Fitting a minibinder to a DinB-like protein

This site asks a binder to cover greasy leucine and phenylalanine side chains while satisfying the polar histidines and glutamines beside them. The target is a DinB-like domain-containing protein from Mucilaginibacter, and the binder has 71 residues.

Target sequence: MMKDYFTRLFQYDLHANQLILKAIRSTGNPQQSILLFGHLLAAQQRWLARCEYSTAPEVEIFPKAETIPFEEVLADNHNRWITYLNTTDDDDFDKTITYKTTAGVEFSDKLVDMITQVTNHGTHHRAQIGQQLKLVGVERLPATDYIHFIRN

Starting binder: PEAEIERTVREVAADLKAGRNVLEAPVRFQELLIEHVEKYPDYIRALVRRYAGDNGAVGSQLEGDVDSFLQ

Predicted structure:
């Protein structure tokens, strides 16, 4: 069932984001990693709004990250996504949603693909944060592979 | 800021095509996107096409980064 699959995928996404946030904190909050993590969290909110309301995003693409309570926002984003998944019927995942980007361009995509984008987008930016952390001297990045999460 | 944006894209593309600064160049591009992509998305795309379009791997990497930063 798609609901069960996505629930597991978002549990992974939360776990991986918690690990990368811990690494950011342990490194002394490098500015670029803080900004990119804020973008990652904002994207989770923007995509949820698109899925729920077919609306333009309500949050900045790169919010001012130094004032964001990341741990609280991460948990809140996760809870809202899980609630959305729990209230979504299995037949709805193949439905088409029409929405607009920040630039005002209109798209129509299947709900299943929009939800998949959220976790793939997160994986992409976690890899970039990893590059940033390596540049400032981190030798061992956290294990954020999906298969590692499943095995443990 | 357009001249600085162009210089950064040109230098990052050159480094990546030559296999130089393989950690620093991507991070420098990420910094450019964080600062400028919201205001100059089409300009940055055009510059990526201009300076990296002759190398499919580098071009695709930089275009993919622009797209991901606008999501």
């Amino acid at each position: 069932m798609m609901k069960d699959y996505f629930t597991r995928l978002f549990q992974y996404d939360l776990h991986a984001n918690q690990l990368i946030l811990k690494a950011i904190r342990s490194t002394g909050n490098p500015q670029q990693s803080i900004l990119l993590f804020g973008h990652l969290l904002a994207a989770q909110q923007r995509w949820l709004a698109r899925c729920e309301y077919s609306t333009a995003p309500e949050v900045e693409i790169f919010p001012k990250a130094e004032t964001i309570p990341f741990e609280e926002v991460l948990a809140d984003n996760h809870n809202r996504w899980i609630t959305y998944l729990n209230t979504t019927d299995d037949d709805d995942f193949d439905k088409t949603i029409t929405y607009k980007t920040t630039a005002g361009v209109e798209f129509s995509d299947k709900l299943v693909d929009m939800i998949t984008q959220v976790t793939n987008h997160g994986t992409h930016h976690r890899a970039q944060i990893g590059q940033q952390l390596k540049l400032v001297g981190v030798e061992r990045l956290p294990a954020t592979d999906y298969i590692h999460f499943i095995r443990n | 800021p357009e001249a600085e944006i162009e210089r950064t894209v040109r230098e990052v593309a050159a480094d990546l095509k030559a296999g130089r600064n393989v950690l620093e160049a991507p991070v420098r591009f990420q910094e450019l996107l964080i600062e400028h992509v919201e205001k100059y998305p089409d300009y940055i795309r055009a510059l990526v096409r201009r300076y990296a379009g002759d190398n499919g791997a580098v071009g695709s990497q930089l275009e993919g980064d622009v797209d991901s930063f606008l999501q």

Every structure and binding outcome here is computed, and none is measured. Each mutant is built on and compared with the baseline, the best design so far.

Problem. What happens when the binder changes valine 27 to histidine, serine 68 to histidine, phenylalanine 69 to valine and glutamine 71 to tyrosine?

Solution. The mutant is predicted to diminish binding sharply. In the baseline, Val27 rests against target Leu135, while Ser68, Phe69 and Gln71 meet the target's histidine cluster. No reliable complex emerges, so no single replacement can be blamed.

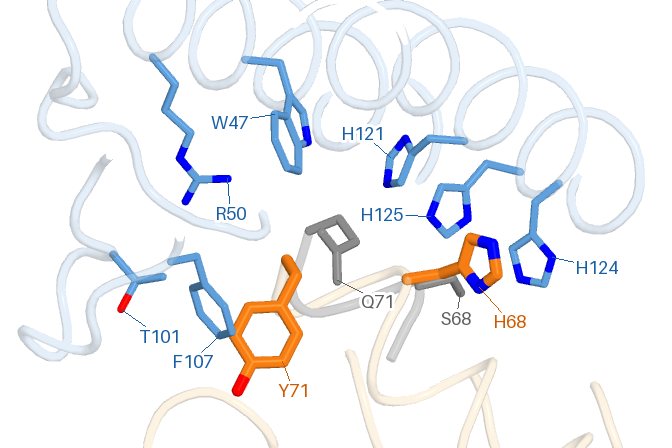
Serine 68 to histidine and glutamine 71 to tyrosine near target His121, His124 and His125, with old side chains gray, new ones orange and target residues blue. These views use one predicted model apiece and draw its polar contacts as dashes; the text goes by what most predictions agree on, which may be fewer bonds.

Problem. How does the binder fare with isoleucine 34 to methionine, valine 37 to alanine, glutamate 38 to lysine and glutamine 71 to asparagine?

Solution. Together they are predicted to diminish binding greatly, leaving its placement uncertain. Binder Ile34 and Val37 normally cover target Phe62. Alanine may leave that ring exposed, though this is not tested separately.

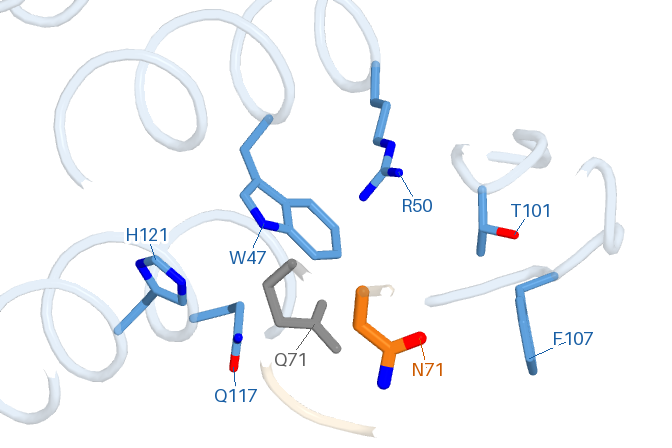
Glutamine 71 to asparagine near target Trp47, Gln117 and His121.

Problem. What follows from proline 26 to phenylalanine, valine 37 to phenylalanine, aspartate 65 to leucine and serine 68 to threonine?

Solution. Predicted binding diminishes steeply, and no dependable arrangement is found. Binder Asp65 hydrogen-bonds to target His124 and Gln128 in the baseline. A leucine side chain cannot do that, which is one possible cause.

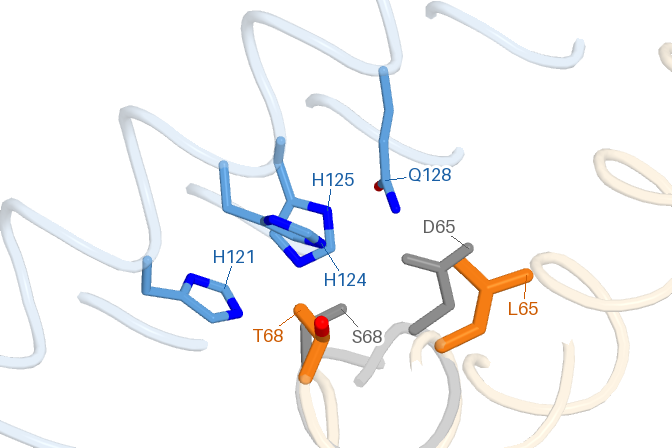
Serine 68 to threonine and aspartate 65 to leucine near target His124, His125 and Gln128.

Problem. What is the effect of leucine 23 to histidine, glutamate 31 to valine, isoleucine 34 to valine and valine 37 to isoleucine?

Solution. This set is predicted to diminish binding severely. All lie on the binder's second helix, whose contacts run from target Leu135 past Gln32 to Phe62. Reshaping that face may spoil its fit, but the model is too uncertain to show how.

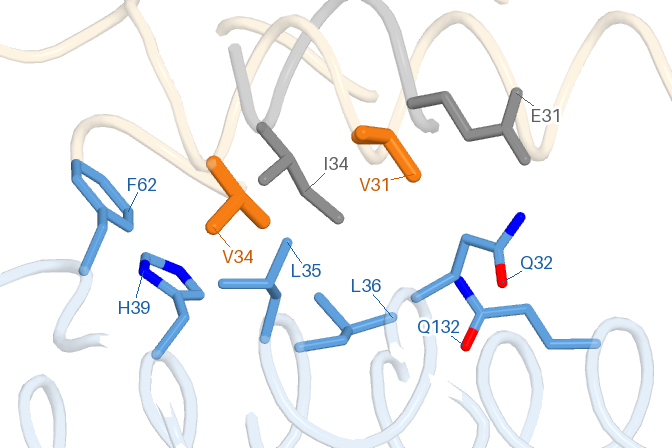
Isoleucine 34 to valine and glutamate 31 to valine near target Gln32, Leu35 and Phe62.

Problem. What about isoleucine 34 to methionine, tyrosine 43 to leucine, arginine 50 to lysine and glutamate 63 to leucine?

Solution. Predicted binding is essentially unchanged, so the baseline stands. Met34 keeps isoleucine's contacts with target Gln32, Leu35 and Phe62 and adds Leu36, while binder Ser68 loses some of its hydrogen bonding to the histidines. The other replaced positions make no lasting contact with the target.

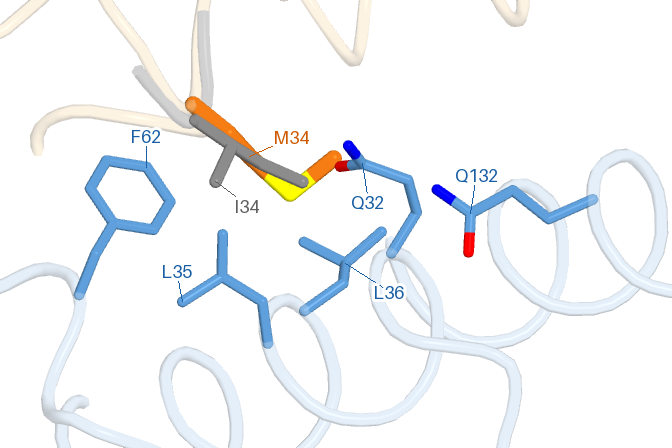
Isoleucine 34 to methionine near target Leu35, Leu36 and Phe62.

Problem. How do glutamate 24 to arginine, glutamate 31 to aspartate, isoleucine 34 to serine and glutamine 71 to histidine affect binding?

Solution. They are predicted to diminish it greatly, with no trustworthy complex. Small, polar serine seems a poor substitute for Ile34 against target Leu35 and Phe62, although the other replacements may contribute.

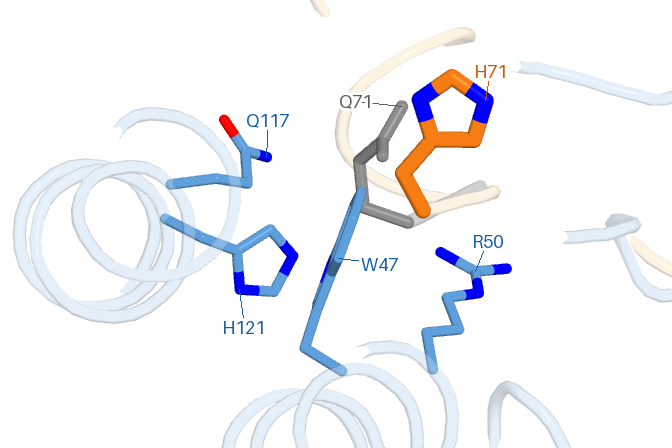
Glutamine 71 to histidine near target Trp47 and His121.

Problem. What comes of glutamate 31 to lysine, glutamate 38 to proline, phenylalanine 69 to leucine and glutamine 71 to phenylalanine?

Solution. The mutant is predicted to diminish binding heavily and finds no settled position. Proline lacks the backbone hydrogen a helix uses, so it might distort the binder where Glu38 meets target Ile61. Its role is not isolated.

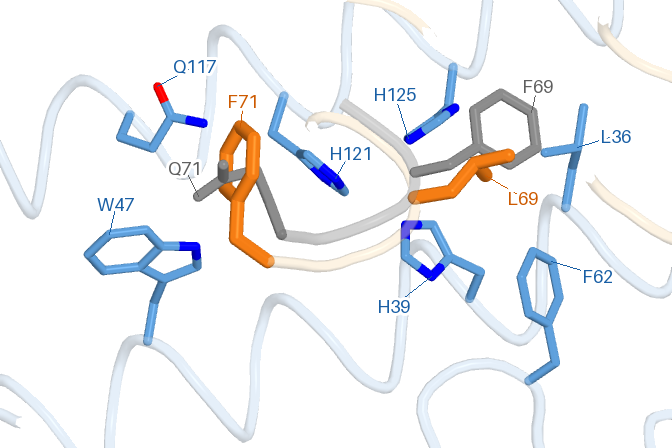
Phenylalanine 69 to leucine and glutamine 71 to phenylalanine near target Leu36, Phe62 and His121.

Problem. How does the binder respond to valine 27 to serine, valine 37 to isoleucine, phenylalanine 69 to glutamate and glutamine 71 to threonine?

Solution. Binding is predicted to diminish drastically, and no convincing complex forms. Serine and glutamate put polar groups where the binder covers target Leu135, Leu36 and Phe62. Burying them could be costly.

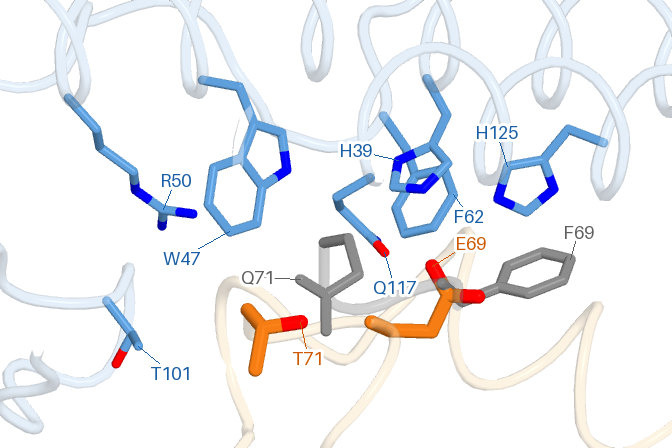
Phenylalanine 69 to glutamate and glutamine 71 to threonine near target Trp47, Phe62 and His125.

Problem. What does valine 27 to arginine do alone?

Solution. It is predicted to diminish binding sharply, leaving no reliable placement. Valine nestles against target Gln131, Gln132 and Leu135, a spot that probably needs a compact, nonpolar helix residue. That would also fit the earlier histidine and serine mutants.

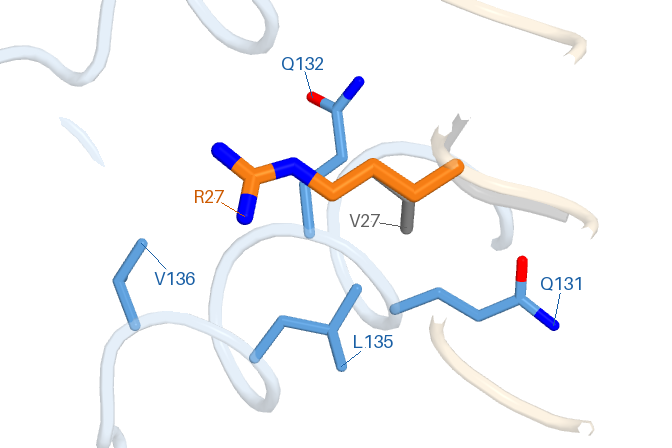
Valine 27 to arginine near target Gln131, Gln132 and Leu135.

Problem. What does phenylalanine 69 to methionine do alone?

Solution. It is predicted to boost binding, and this mutant becomes the baseline. Met69 keeps the ring's contacts with target Leu36, Phe62 and His125 but gives up Gln128, and binder Ile34 now reaches Leu36. A flexible, unbranched chain may fit here better than a rigid ring or branched leucine and valine.

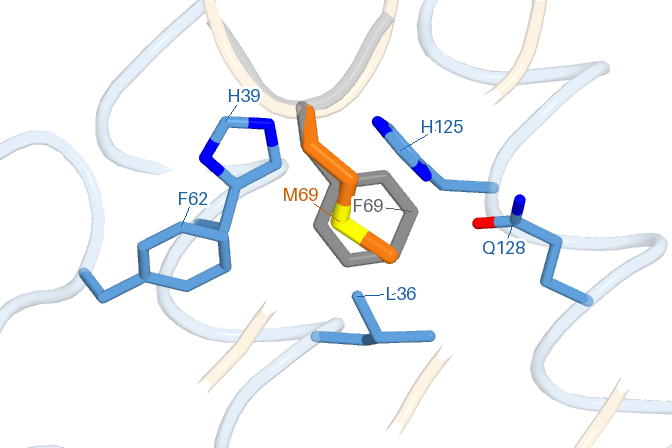
Phenylalanine 69 to methionine near target Leu36, Phe62 and His125.

Problem. Does the charge reversal of glutamate 31 to lysine matter?

Solution. Predicted binding holds about level, and the replacement is not kept. Either side chain lies against uncharged target Gln32, which may explain the indifference. Binder Ile34 loses its contact with Leu36 at no evident cost.

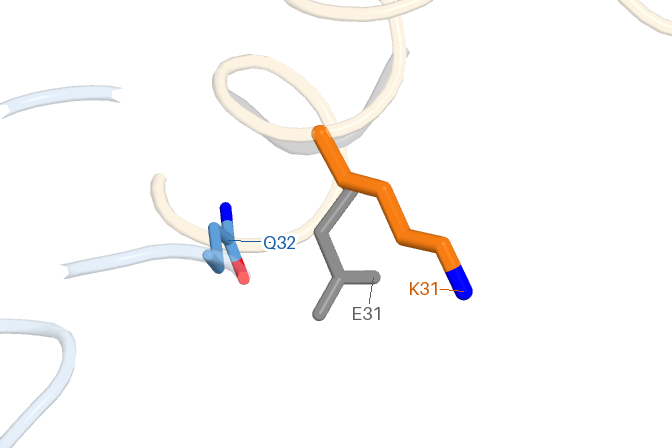
Glutamate 31 to lysine beside target Gln32.

Problem. What results from proline 26 to glutamine?

Solution. Binding is predicted to stay much the same, so the baseline remains. Proline only grazes target Gln131, whereas glutamine lies against it and forms a hydrogen bond. That bond may merely take the place of one to water.

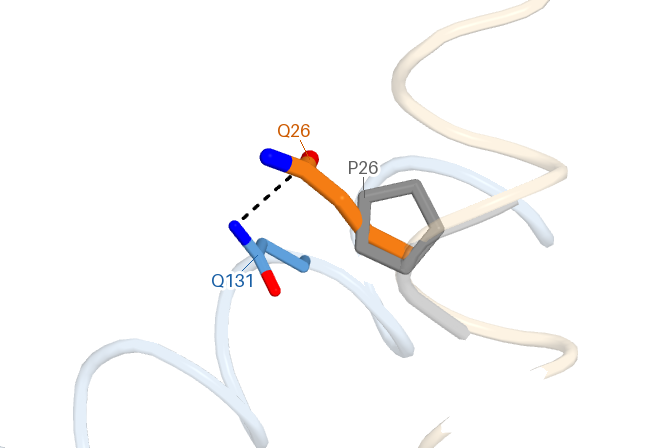
Proline 26 to glutamine beside target Gln131.

Problem. How does leucine 23 to phenylalanine fare?

Solution. It is predicted to diminish binding. Leucine fits against target Gln131, Lys134 and Leu135, but the ring only brushes Leu135, and binder Ile34 loses Leu36. Shape appears to matter here as well as greasiness.

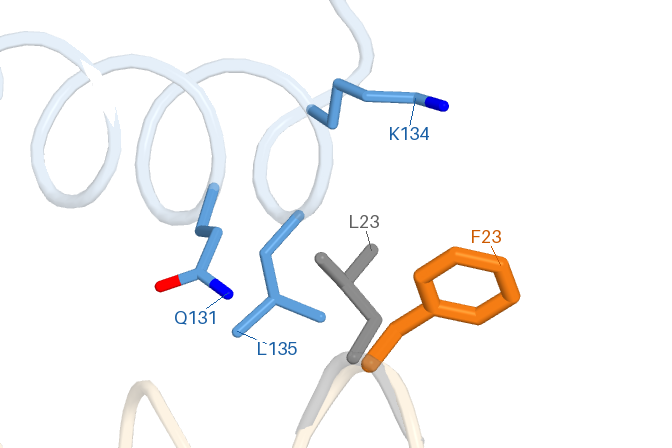
Leucine 23 to phenylalanine near target Gln131, Lys134 and Leu135.

Problem. What happens with glutamate 31 to lysine, isoleucine 34 to methionine, glutamate 38 to lysine and serine 68 to tyrosine?

Solution. The combination is predicted to boost binding, and all four replacements enter the baseline. Lys38 trades contact with target Ile61 and Phe62 for a salt bridge to Glu60. Tyr68 lies against His121 and His124 and keeps backbone hydrogen bonds to His121 and His125, though serine's bonds to His39 and His124 go.

Met34 covers target Leu35, Leu36 and Phe62, while Lys31 scarcely meets Gln32. The charge pair and aromatic contact are plausible sources of the gain, but neither is isolated.

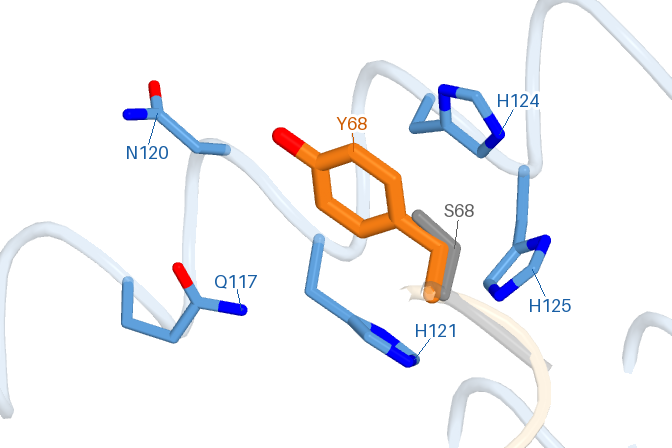
Serine 68 to tyrosine near target His121, His124 and His125.

Problem. What follows from leucine 23 to alanine, valine 27 to proline, tyrosine 68 to tryptophan and methionine 69 to glycine?

Solution. These are predicted to diminish binding severely, and no credible complex remains. Alanine and glycine strip away side chains that cover target Leu135, Leu36 and Phe62, and proline may bend the helix. Tryptophan cannot be judged in such company.

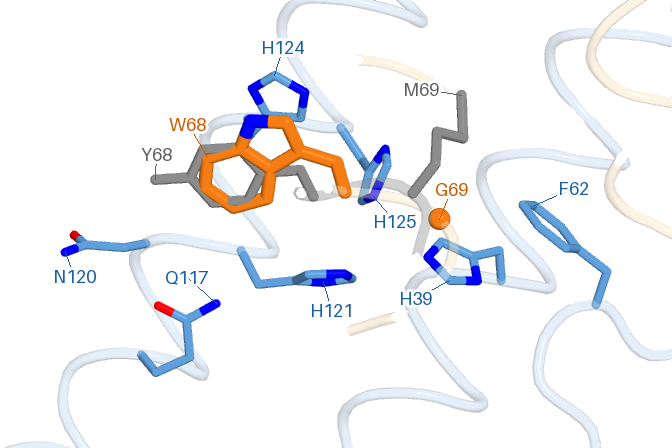
Tyrosine 68 to tryptophan and methionine 69 to glycine near target Phe62, His121 and His125.

Problem. What is the effect of proline 26 to lysine, lysine 38 to arginine, glycine 64 to glutamine and tyrosine 68 to asparagine?

Solution. The mutant is predicted to diminish binding. Arg38 loses the salt bridge to target Glu60, and Asn68 keeps the backbone bonds but no longer lies against His121. These losses probably outweigh Lys26 settling against target Gln131. Position 64 only skims target His124 either way.

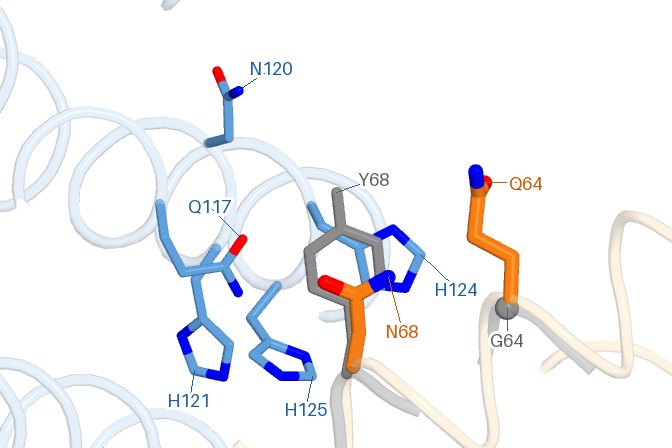
Tyrosine 68 to asparagine and glycine 64 to glutamine near target His121, His124 and His125.

Problem. How does the binder fare with glutamate 24 to arginine, proline 26 to glutamine, glutamate 63 to leucine and aspartate 67 to glutamate?

Solution. The set is predicted to boost binding and becomes the baseline. Gln26 hydrogen-bonds to target Gln131, Arg24 largely withdraws from Leu135, and binder positions 63 and 67 make no persistent target contact. Since Gln26 alone made little difference on an earlier baseline, the contacts do not explain the gain.

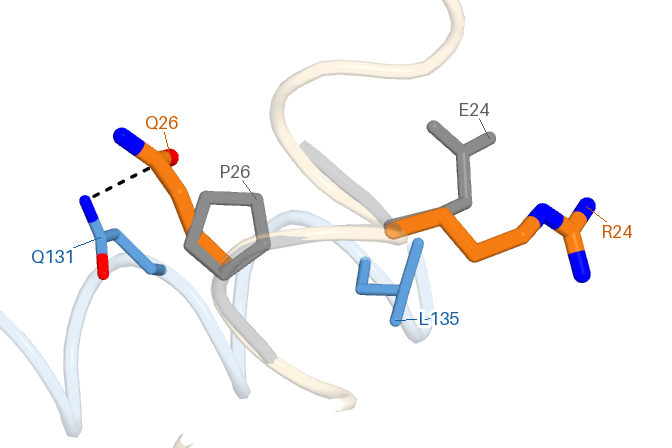
Proline 26 to glutamine and glutamate 24 to arginine near target Gln131 and Leu135.

This last mutant is the best overall, with a confidently modelled interface and far stronger predicted binding than the start. It carries Arg24, Gln26, Lys31, Met34, Lys38, Leu63, Glu67, Tyr68 and Met69.

Final binder: PEAEIERTVREVAADLKAGRNVLRAQVRFQKLLMEHVKKYPDYIRALVRRYAGDNGAVGSQLLGDVEYMLQ

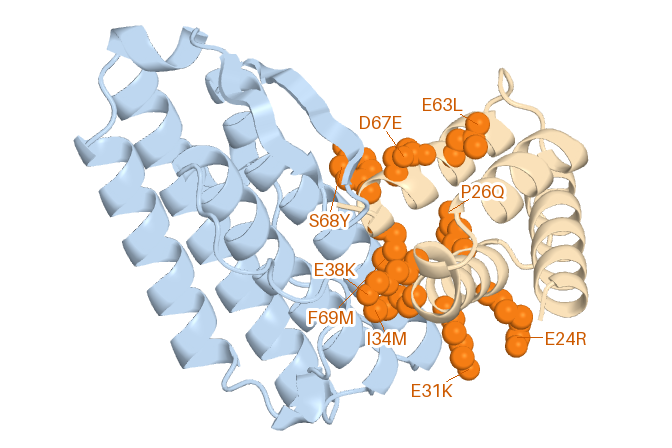
The whole final complex, with the target pale blue, the binder pale orange and side chains that differ from the start as orange spheres.

The predictions favor nonpolar cover for two target patches: binder Leu23 and compact Val27 over Leu135, and binder Met34, Val37 and flexible Met69 over the patch formed by Leu35, Leu36 and Phe62. Among polar contacts, the favored design pairs binder Gln30 with target Gln131 and Gln132, Asp65 with His124 and Gln128, and Lys38 with Glu60. Binder Tyr68 offers a ring and backbone hydrogen bonds to the histidine cluster, and Gln71 rests against target Trp47 and His121. Binder position 31 tolerates either charge.

The predictions argue most clearly against arginine at binder position 27 and phenylalanine at 23. With less certainty, since these replacements come in groups, they also discourage small or polar residues at 34 and 69, removing Asp65 or Gln71, and introducing proline into the contact helix.